Side-chain swaps in a minibinder designed against ribosomal protein bS6

The target is small ribosomal subunit protein bS6 from a Paracoccaceae bacterium.

Target sequence: MPKYEHVMIARQDLSNMQAEGLVEHFSKVLAENDGNVLDTEYWGLKTMAYKVNKNRKGHYAFIKSEASASAVQEMERLMRLHEDVMRVMTIKVKTHEEGPSVMMGSKQRHREDKPESTPVDDSKSKSGDE

Starting binder sequence: GPDDELSDEEKVRAFSQFLRRAERESLEQQPYPIFSFVFDMLGIRSIEIVRKGLAIHNAALRAEGEELFTIDEALMLEIIRKLQ

Predicted starting complex, target first:
């Protein structure tokens, strides 16, 4: 089954929960059209790089899918009609990378507070052993 | 947040991995919207990062006996200019 990656940018004035609700909604649309959503990520409210108008922010969300082209086209059609969705980009991929995208991996401070099970990483402390 | 910025090495690696993951036809049909989005996401603001990522991808293609992937550098520079 073909694999796709999708980015959806939703209207700035939504709450984070409303933006995440849109991802859930379109995941269901894809499933109803015989597709599979393998994973989703919410990247947060970000300033969009390409401004056509003034002060453009949007909620960025990411979807990894396996679906027919027709299922993807239907989901994209509905996304483009949705009043809260500003942009949609879909790209066909050969494979999905496992685990979170690089856009999620920037939570390094929280991840470094959860020690990896490296058996020899005891030199990271300075004067305090933490 | 802004503290999530990738290093140049991470940008190069992420870009080369994106090129390896994406279907060539998709990149060839819609290069401007796709690369503008990818450069925005990864914080790519230098043609040198694009060149390095492409070189890694093309080295892999060459090793596999596949056709090399070409990028319109004038288009990439235009995207970078608009992101600045």

All structures and changes in binding described here come from computation, not experiment.

The first mutant of the starting template swaps binder Arg21 to Phe and Leu27 to His. Arg21, in helix 1, forms salt bridges with target Glu5 and Glu97, rests on Val93 and shares a backbone hydrogen bond with Lys94. Leu27, in helix 2, has no stable contact. The mutant scores far below the template and cannot be placed reliably on the target. Lost charge pairing is a plausible cause, although the swaps are not separated.

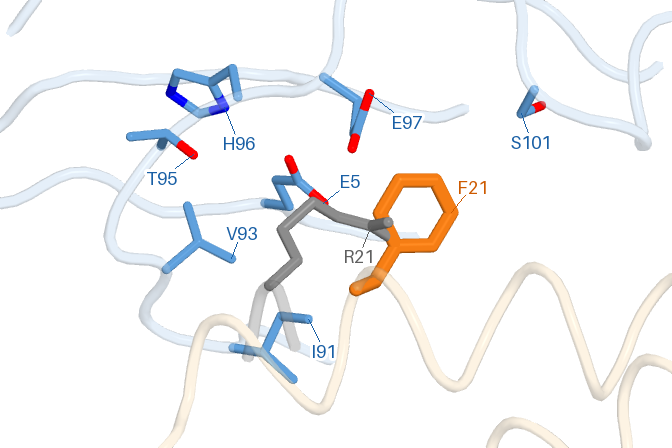
Arg21 to Phe near target Glu5, Val93 and Glu97, with the old side chain gray, the new one orange and target residues blue. Dashes in these pictures mark polar contacts in a single prediction; only those that persist from model to model count as bonds in the text.

Binder Arg21 to Tyr comes next, with Glu23 to Asp and Ile34 to Phe. Loop residue Glu23 bonds backbone to backbone with target Lys92 and lies along Lys92, Val93 and Lys94, while Ile34 in helix 3 touches Ile91. The combination is predicted to weaken binding severely, and no dependable pose emerges. Charge loss at position 21 or crowding at position 34 could contribute.

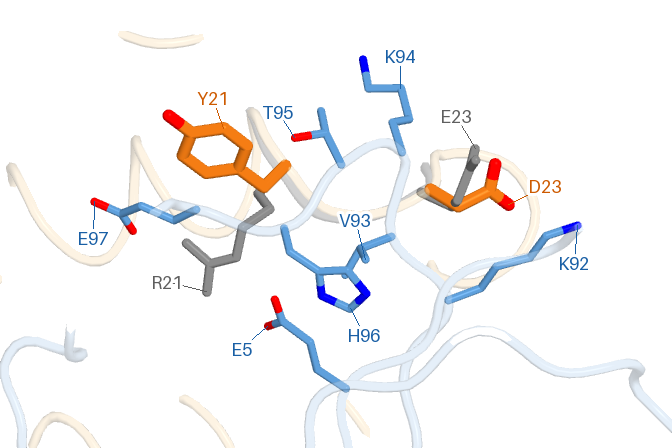
Arg21 to Tyr and Glu23 to Asp beside target Glu5, Lys92, Lys94 and Glu97.

Another mutant combines binder Phe18 to Gly, Ser26 to Asp and Phe37 to His. Phe18 in helix 1 covers target Ile91, Ser26 in helix 2 grazes Lys92, and Phe37 in helix 3 sits on Val7, Ile9 and Met89. Predicted binding is impaired. Gly18 makes no lasting contact and His37 loses Ile9, although Asp26 hydrogen-bonds to the target's Lys92 backbone and binder Glu10 reaches target Arg109. These polar gains probably cannot replace the lost nonpolar packing.

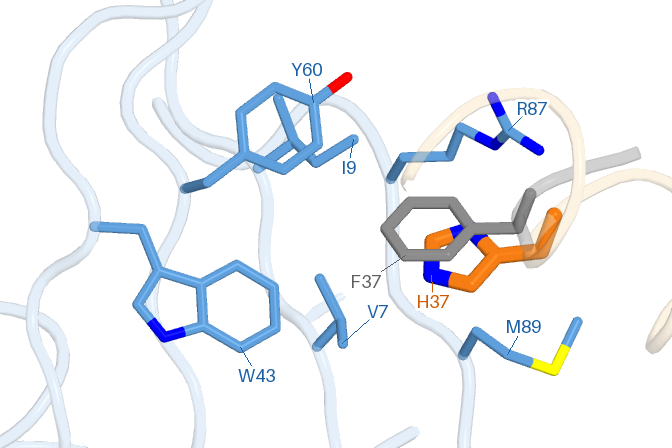
Phe37 to His among target Val7, Ile9 and Met89.

Binder Arg21 to Ile is paired with Leu6 to Phe and Asp40 to Arg. Loop residue Leu6 touches target Val102, and Asp40 in helix 3 contacts Ala49 and hydrogen-bonds to Tyr60. The mutant scores far below the template, with its placement uncertain. Ile cannot form the salt bridges of Arg21, but the added bulk or the charge reversal may also matter.

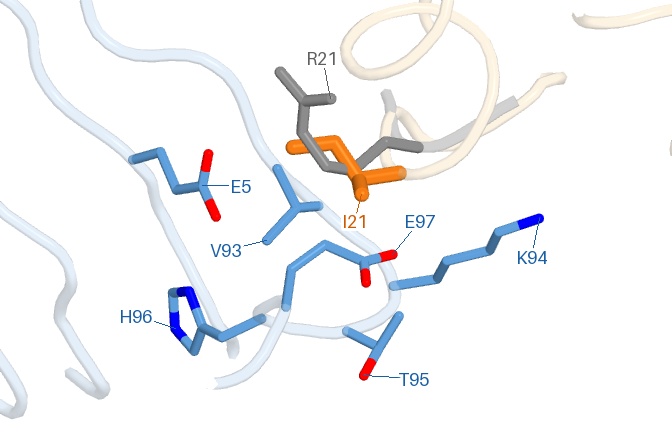
Arg21 to Ile near target Glu5, Val93 and Glu97.

Binder Arg21 to Tyr is then made alone, replacing the partner of target Glu5 and Glu97. It is predicted to weaken binding. Tyr21 keeps the backbone bond to target Lys94 and lies against Thr95 and Glu97, and binder Gln17 gains a hydrogen bond to Glu97, but the salt bridges are gone. This acidic patch appears to prefer a positive side chain, consistent with the earlier mutants at this position.

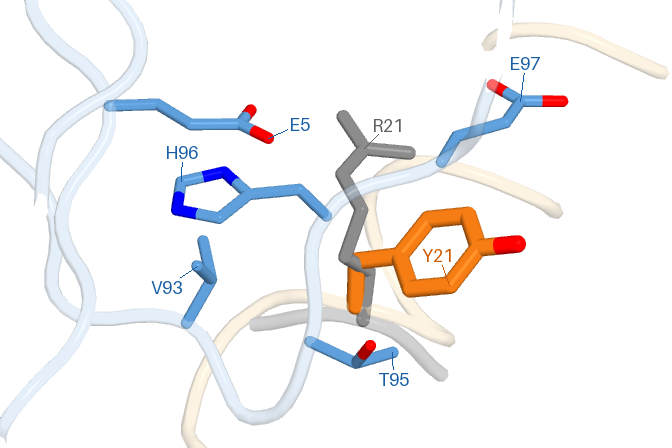
Arg21 to Tyr with target Glu5, Thr95 and Glu97.

Binder Glu23 to Asp shortens the residue lying along target Lys92 to Lys94, and Arg45 to Lys alters a loop residue with no regular contact. The pair is predicted to improve binding and becomes the template. Asp23 retains its backbone bond and packing with target Lys92 but leaves Val93 and Lys94, and Lys45 gains no firm partner. The contacts do not explain the gain.

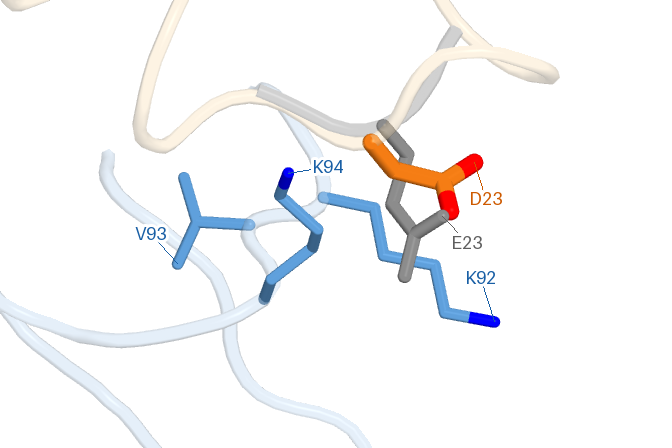
Glu23 to Asp alongside target Lys92, Val93 and Lys94.

In helix 2, binder Ser26 to Tyr enlarges a residue that only brushes target Ile91 and Lys92. The swap is predicted to strengthen binding and is carried forward. Tyr26 lies across target Thr90, Ile91 and Lys92 and hydrogen-bonds to the Thr90 backbone. The ring probably covers strand surface that Ser cannot reach, outweighing the packing lost between binder Arg21 and target Glu5 and between binder Leu83 and target Tyr50.

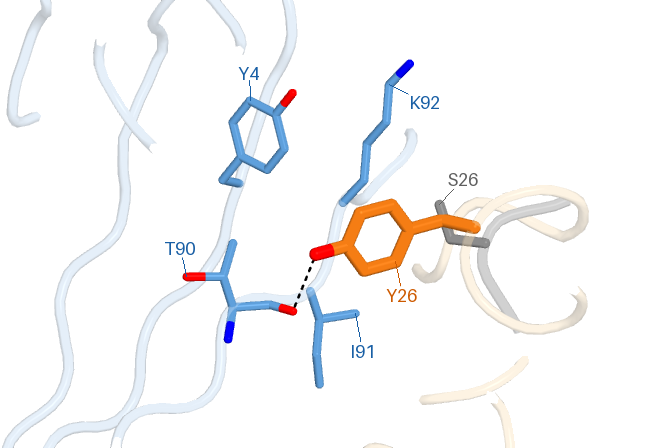
Ser26 to Tyr beside target Tyr4, Thr90, Ile91 and Lys92.

Binder Tyr26 to Thr replaces that ring, together with Lys45 to Tyr, where the lysine sits near the like charge of target Lys51. This mutant scores below the template. Thr26 only skims target Lys92 and Tyr45 only skims Ala49, while binder Arg21 regains packing with target Glu5. Losing the strand coverage and hydrogen bond at position 26 is the likelier cause.

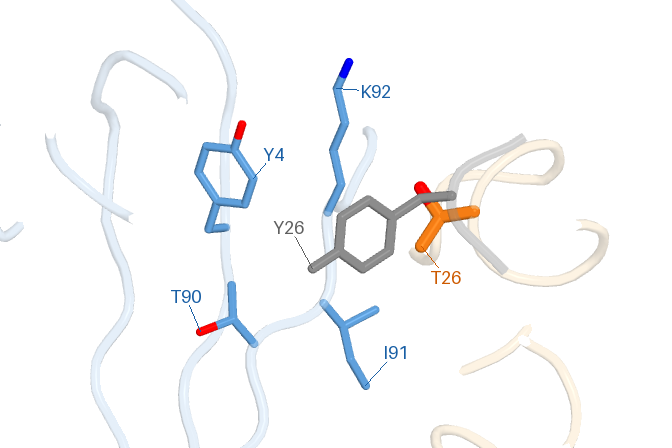
Tyr26 to Thr near target Thr90, Ile91 and Lys92.

Binder Glu5 to Tyr changes a loop residue in marginal contact with target Lys107. Predicted binding is essentially unchanged, and the template stays. Tyr5 settles against target Lys46 and Met103, and binder Asp40 gains target Tyr50, but binder Met41 loses Met103. The gains and the loss may cancel.

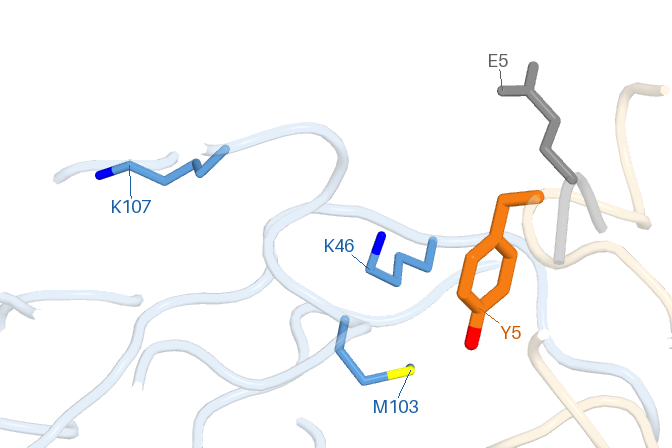
Binder Glu5 to Tyr with target Lys46, Met103 and Lys107.

Binder Pro2 to Leu, at a loop position with no persistent contact, accompanies Lys45 to Arg near target Lys51. The mutant scores level with the template and is not kept. Leu2 just reaches target Lys46 and Arg45 just reaches Ala49, probably too lightly to matter.

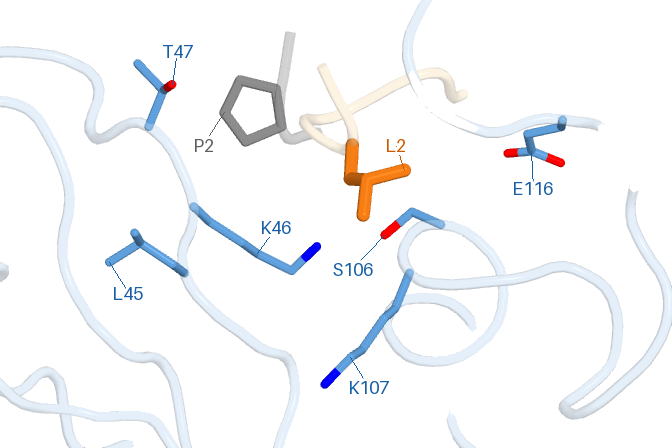
Pro2 to Leu near target Leu45, Lys46 and Thr47.

In helix 1, binder Arg20 to Tyr replaces a residue that grazes target Lys94. No appreciable change in binding is predicted, and Arg20 stays. Tyr20 hydrogen-bonds to Lys94 through its backbone, which requires no particular side chain and may explain the tolerance.

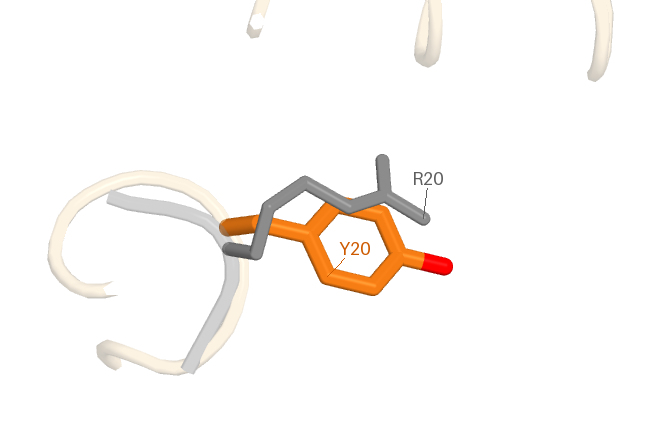
Arg20 to Tyr, with the old binder overlaid on the new pose and no target residue close enough to draw.

Binder Asp40 to Gln is combined with Gln29 to Glu in helix 2 and Glu66 to Lys in a loop. Asp40 touches target Ala49 and hydrogen-bonds to its backbone and to Tyr60, while the other two have no stable contacts. The mutant scores about the same as the template, which is retained. Gln40 instead lies on target Tyr50 and bonds to Arg87, and binder Arg21 and Met41 gain packing with target Glu5 and Val7, respectively. Glu29 and Lys66 find no partners. The exchange of contacts appears roughly even.

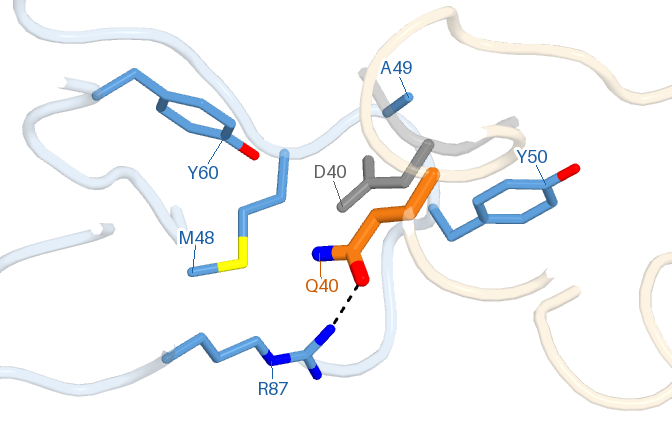
Asp40 to Gln among target Ala49, Tyr50, Tyr60 and Arg87.

Binder Asp40 to Gln and Glu66 to Lys recur with Leu77 to Glu in helix 5. Of the old residues, only Asp40 engages the target, at Ala49 and Tyr60. This set is predicted to improve binding and becomes the template. The binder shifts, and Gln40 rests on target Tyr50 and bonds to its backbone. Binder Tyr26 reaches target Tyr4, binder Ser36 bonds to target Arg87, and binder Phe37 gains target Val88. Glu77 remains unengaged, and Lys66 approaches the like charge of target Lys94. The new seating may account for the gain, but no single swap can be credited, particularly as the previous mutant also has Gln40 and Lys66.

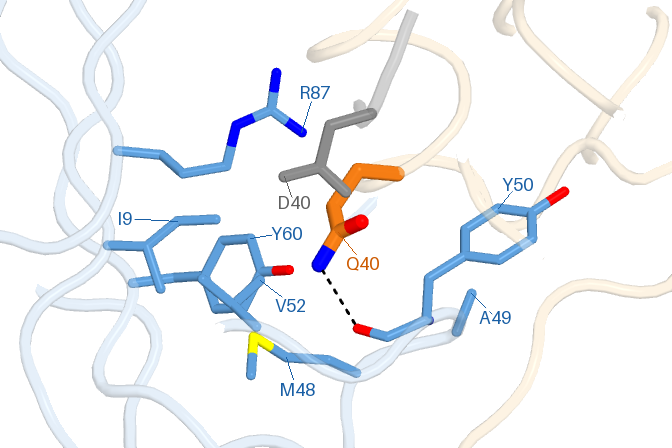
Asp40 to Gln with target Ala49, Tyr50, Tyr60 and Arg87.

A further mutant carries binder Arg21 to Asp, Tyr26 to Leu and Lys52 to Thr. Arg21 pairs with target Glu5 and Glu97, Tyr26 spans Tyr4 and Thr90 to Lys92, and Lys52 in helix 4 has no regular contact. A large loss of binding is predicted, and the pose is unresolved. Asp would face like charges and Leu cannot make the tyrosine's side-chain hydrogen bond, so both may contribute.

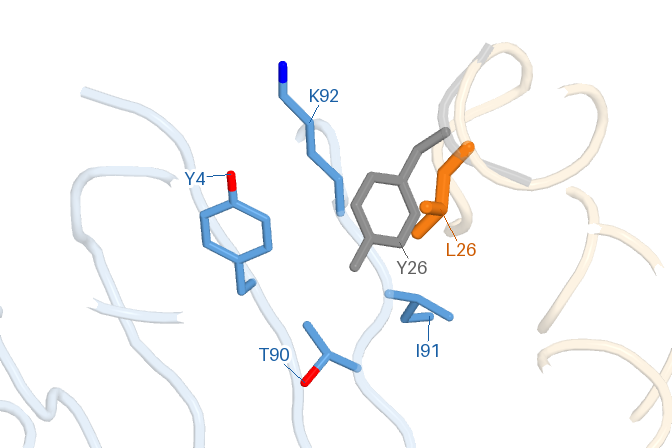
Tyr26 to Leu, overlaid on the template's pose, near target Tyr4, Thr90, Ile91 and Lys92.

Binder Phe37 to Tyr adds a hydroxyl to the helix 3 ring that contacts target Val7, Ile9, Arg87, Val88 and Met89. The swap is predicted to impair binding sharply. The binder moves, and Tyr37 keeps only Val7 and Met89. Binder Tyr26 loses packing with target Tyr4 and Thr90, and target Arg87 bonds to binder Gln40 instead of Ser36. As the earlier His also suggests, this largely hydrophobic site seems to accommodate a polar ring poorly.

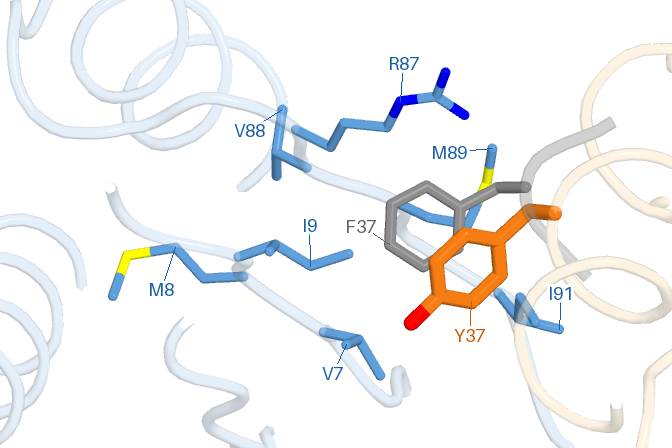
Phe37 to Tyr among target Val7, Ile9, Arg87, Val88 and Met89.

Binder Glu9 to Ala in helix 1 and Ile71 to Leu in a loop both alter residues without lasting target contacts. The mutant scores below the template. Neither new residue engages the target, but binder Gln40 loses its bond to the target's Tyr50 backbone. Any effect is presumably indirect.

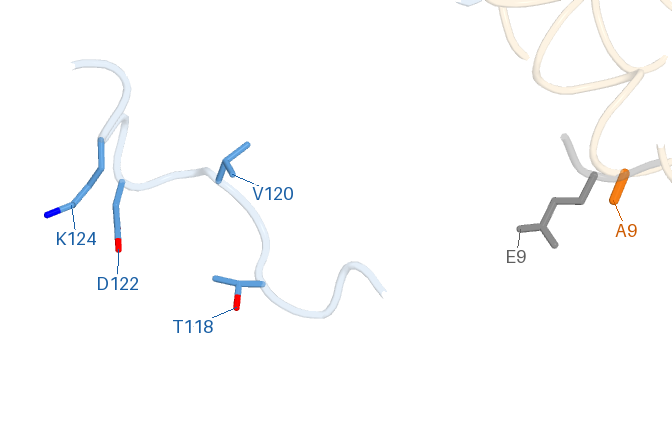
Glu9 to Ala near target Thr118, Val120, Asp122 and Lys124.

Binder Gln30 to His changes a loop residue that has no stable partner on the target. Predicted binding holds steady, and the swap is not adopted. His30 is also unengaged, although the pose moves and binder Tyr26 loses its bond to the target's Thr90 backbone. That bond may therefore be less important than the ring's packing.

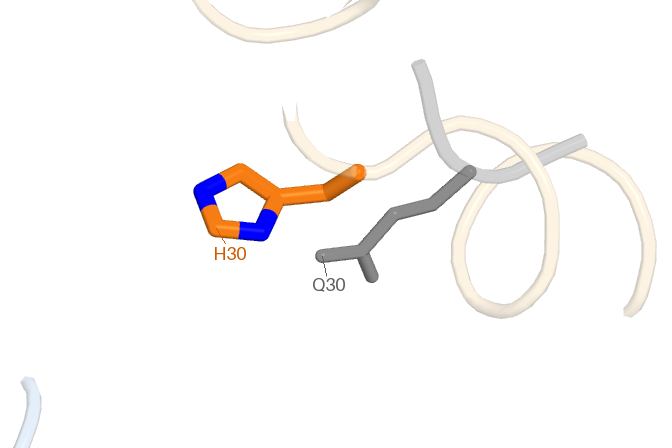
Gln30 to His, with no target residue close enough to draw.

Binder Gly43 to Met adds a side chain to a loop position that lightly touches target Ala49. It is predicted to weaken binding. Met43 finds no partner and the binder shifts. Binder Gln40 gains target Ala49 and hydrogen bonds to Tyr50 and Arg87, but binder Tyr26, Ser36 and Phe37 lose target Tyr4, Arg87 and Val88, respectively. Glycine may permit a loop shape that supports the template's seating.

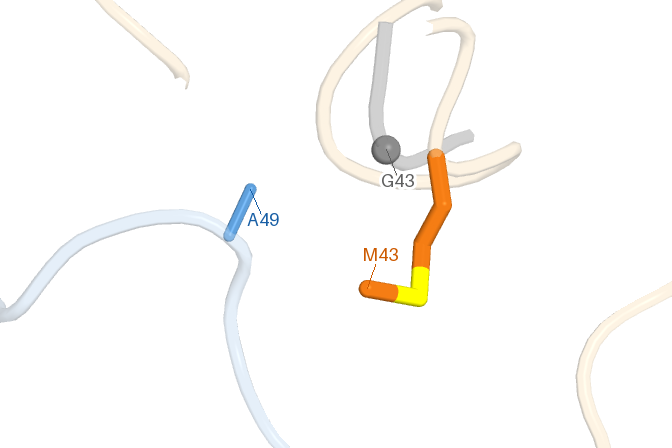
Gly43 to Met near target Ala49.

The best design overall carries Glu23 to Asp, Ser26 to Tyr, Asp40 to Gln, Arg45 to Lys, Glu66 to Lys and Leu77 to Glu. It scores far above the starting binder, and its interface is predicted with confidence.

Final binder sequence: GPDDELSDEEKVRAFSQFLRRADREYLEQQPYPIFSFVFQMLGIKSIEIVRKGLAIHNAALRAEGKELFTIDEALMEEIIRKLQ

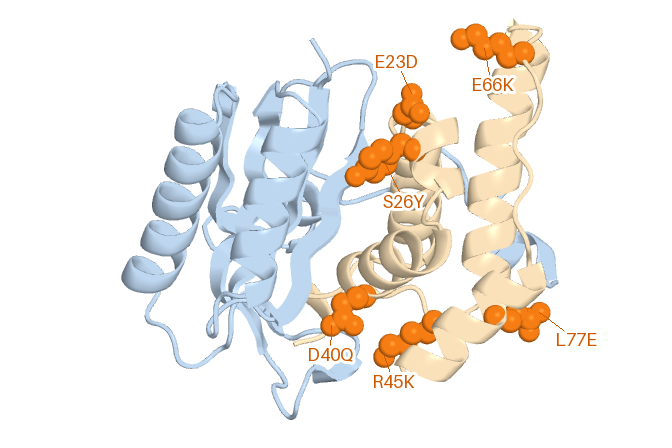
The final complex, with the target pale blue, the binder pale orange and side chains that differ from the start as orange spheres.

The predictions favor a binder that covers the target's strands with nonpolar side chains and matches the nearby acidic patch. Single swaps give the clearest support to Phe at binder position 37 over target Val7, Ile9 and Met89, Tyr at position 26 along target Thr90 to Lys92, and Arg at position 21 between target Glu5 and Glu97. Binder Phe18 on target Ile91 and binder Met41 on target Val7, Trp43, Tyr60 and Met103 extend the packing. Binder Asp23 holds the target's Lys92 backbone, and binder Gln40 and Ser36 bond to target Tyr50 and Arg87, although their separate contributions are unresolved.

The same predictions argue against removing the positive charge at binder position 21, placing a polar ring at 37, shrinking the aromatic residue at 26 or adding bulk at Gly43. The swaps tried at binder positions 2, 5, 20 and 30 offer little, while residues with no target contact cannot be assumed free to change.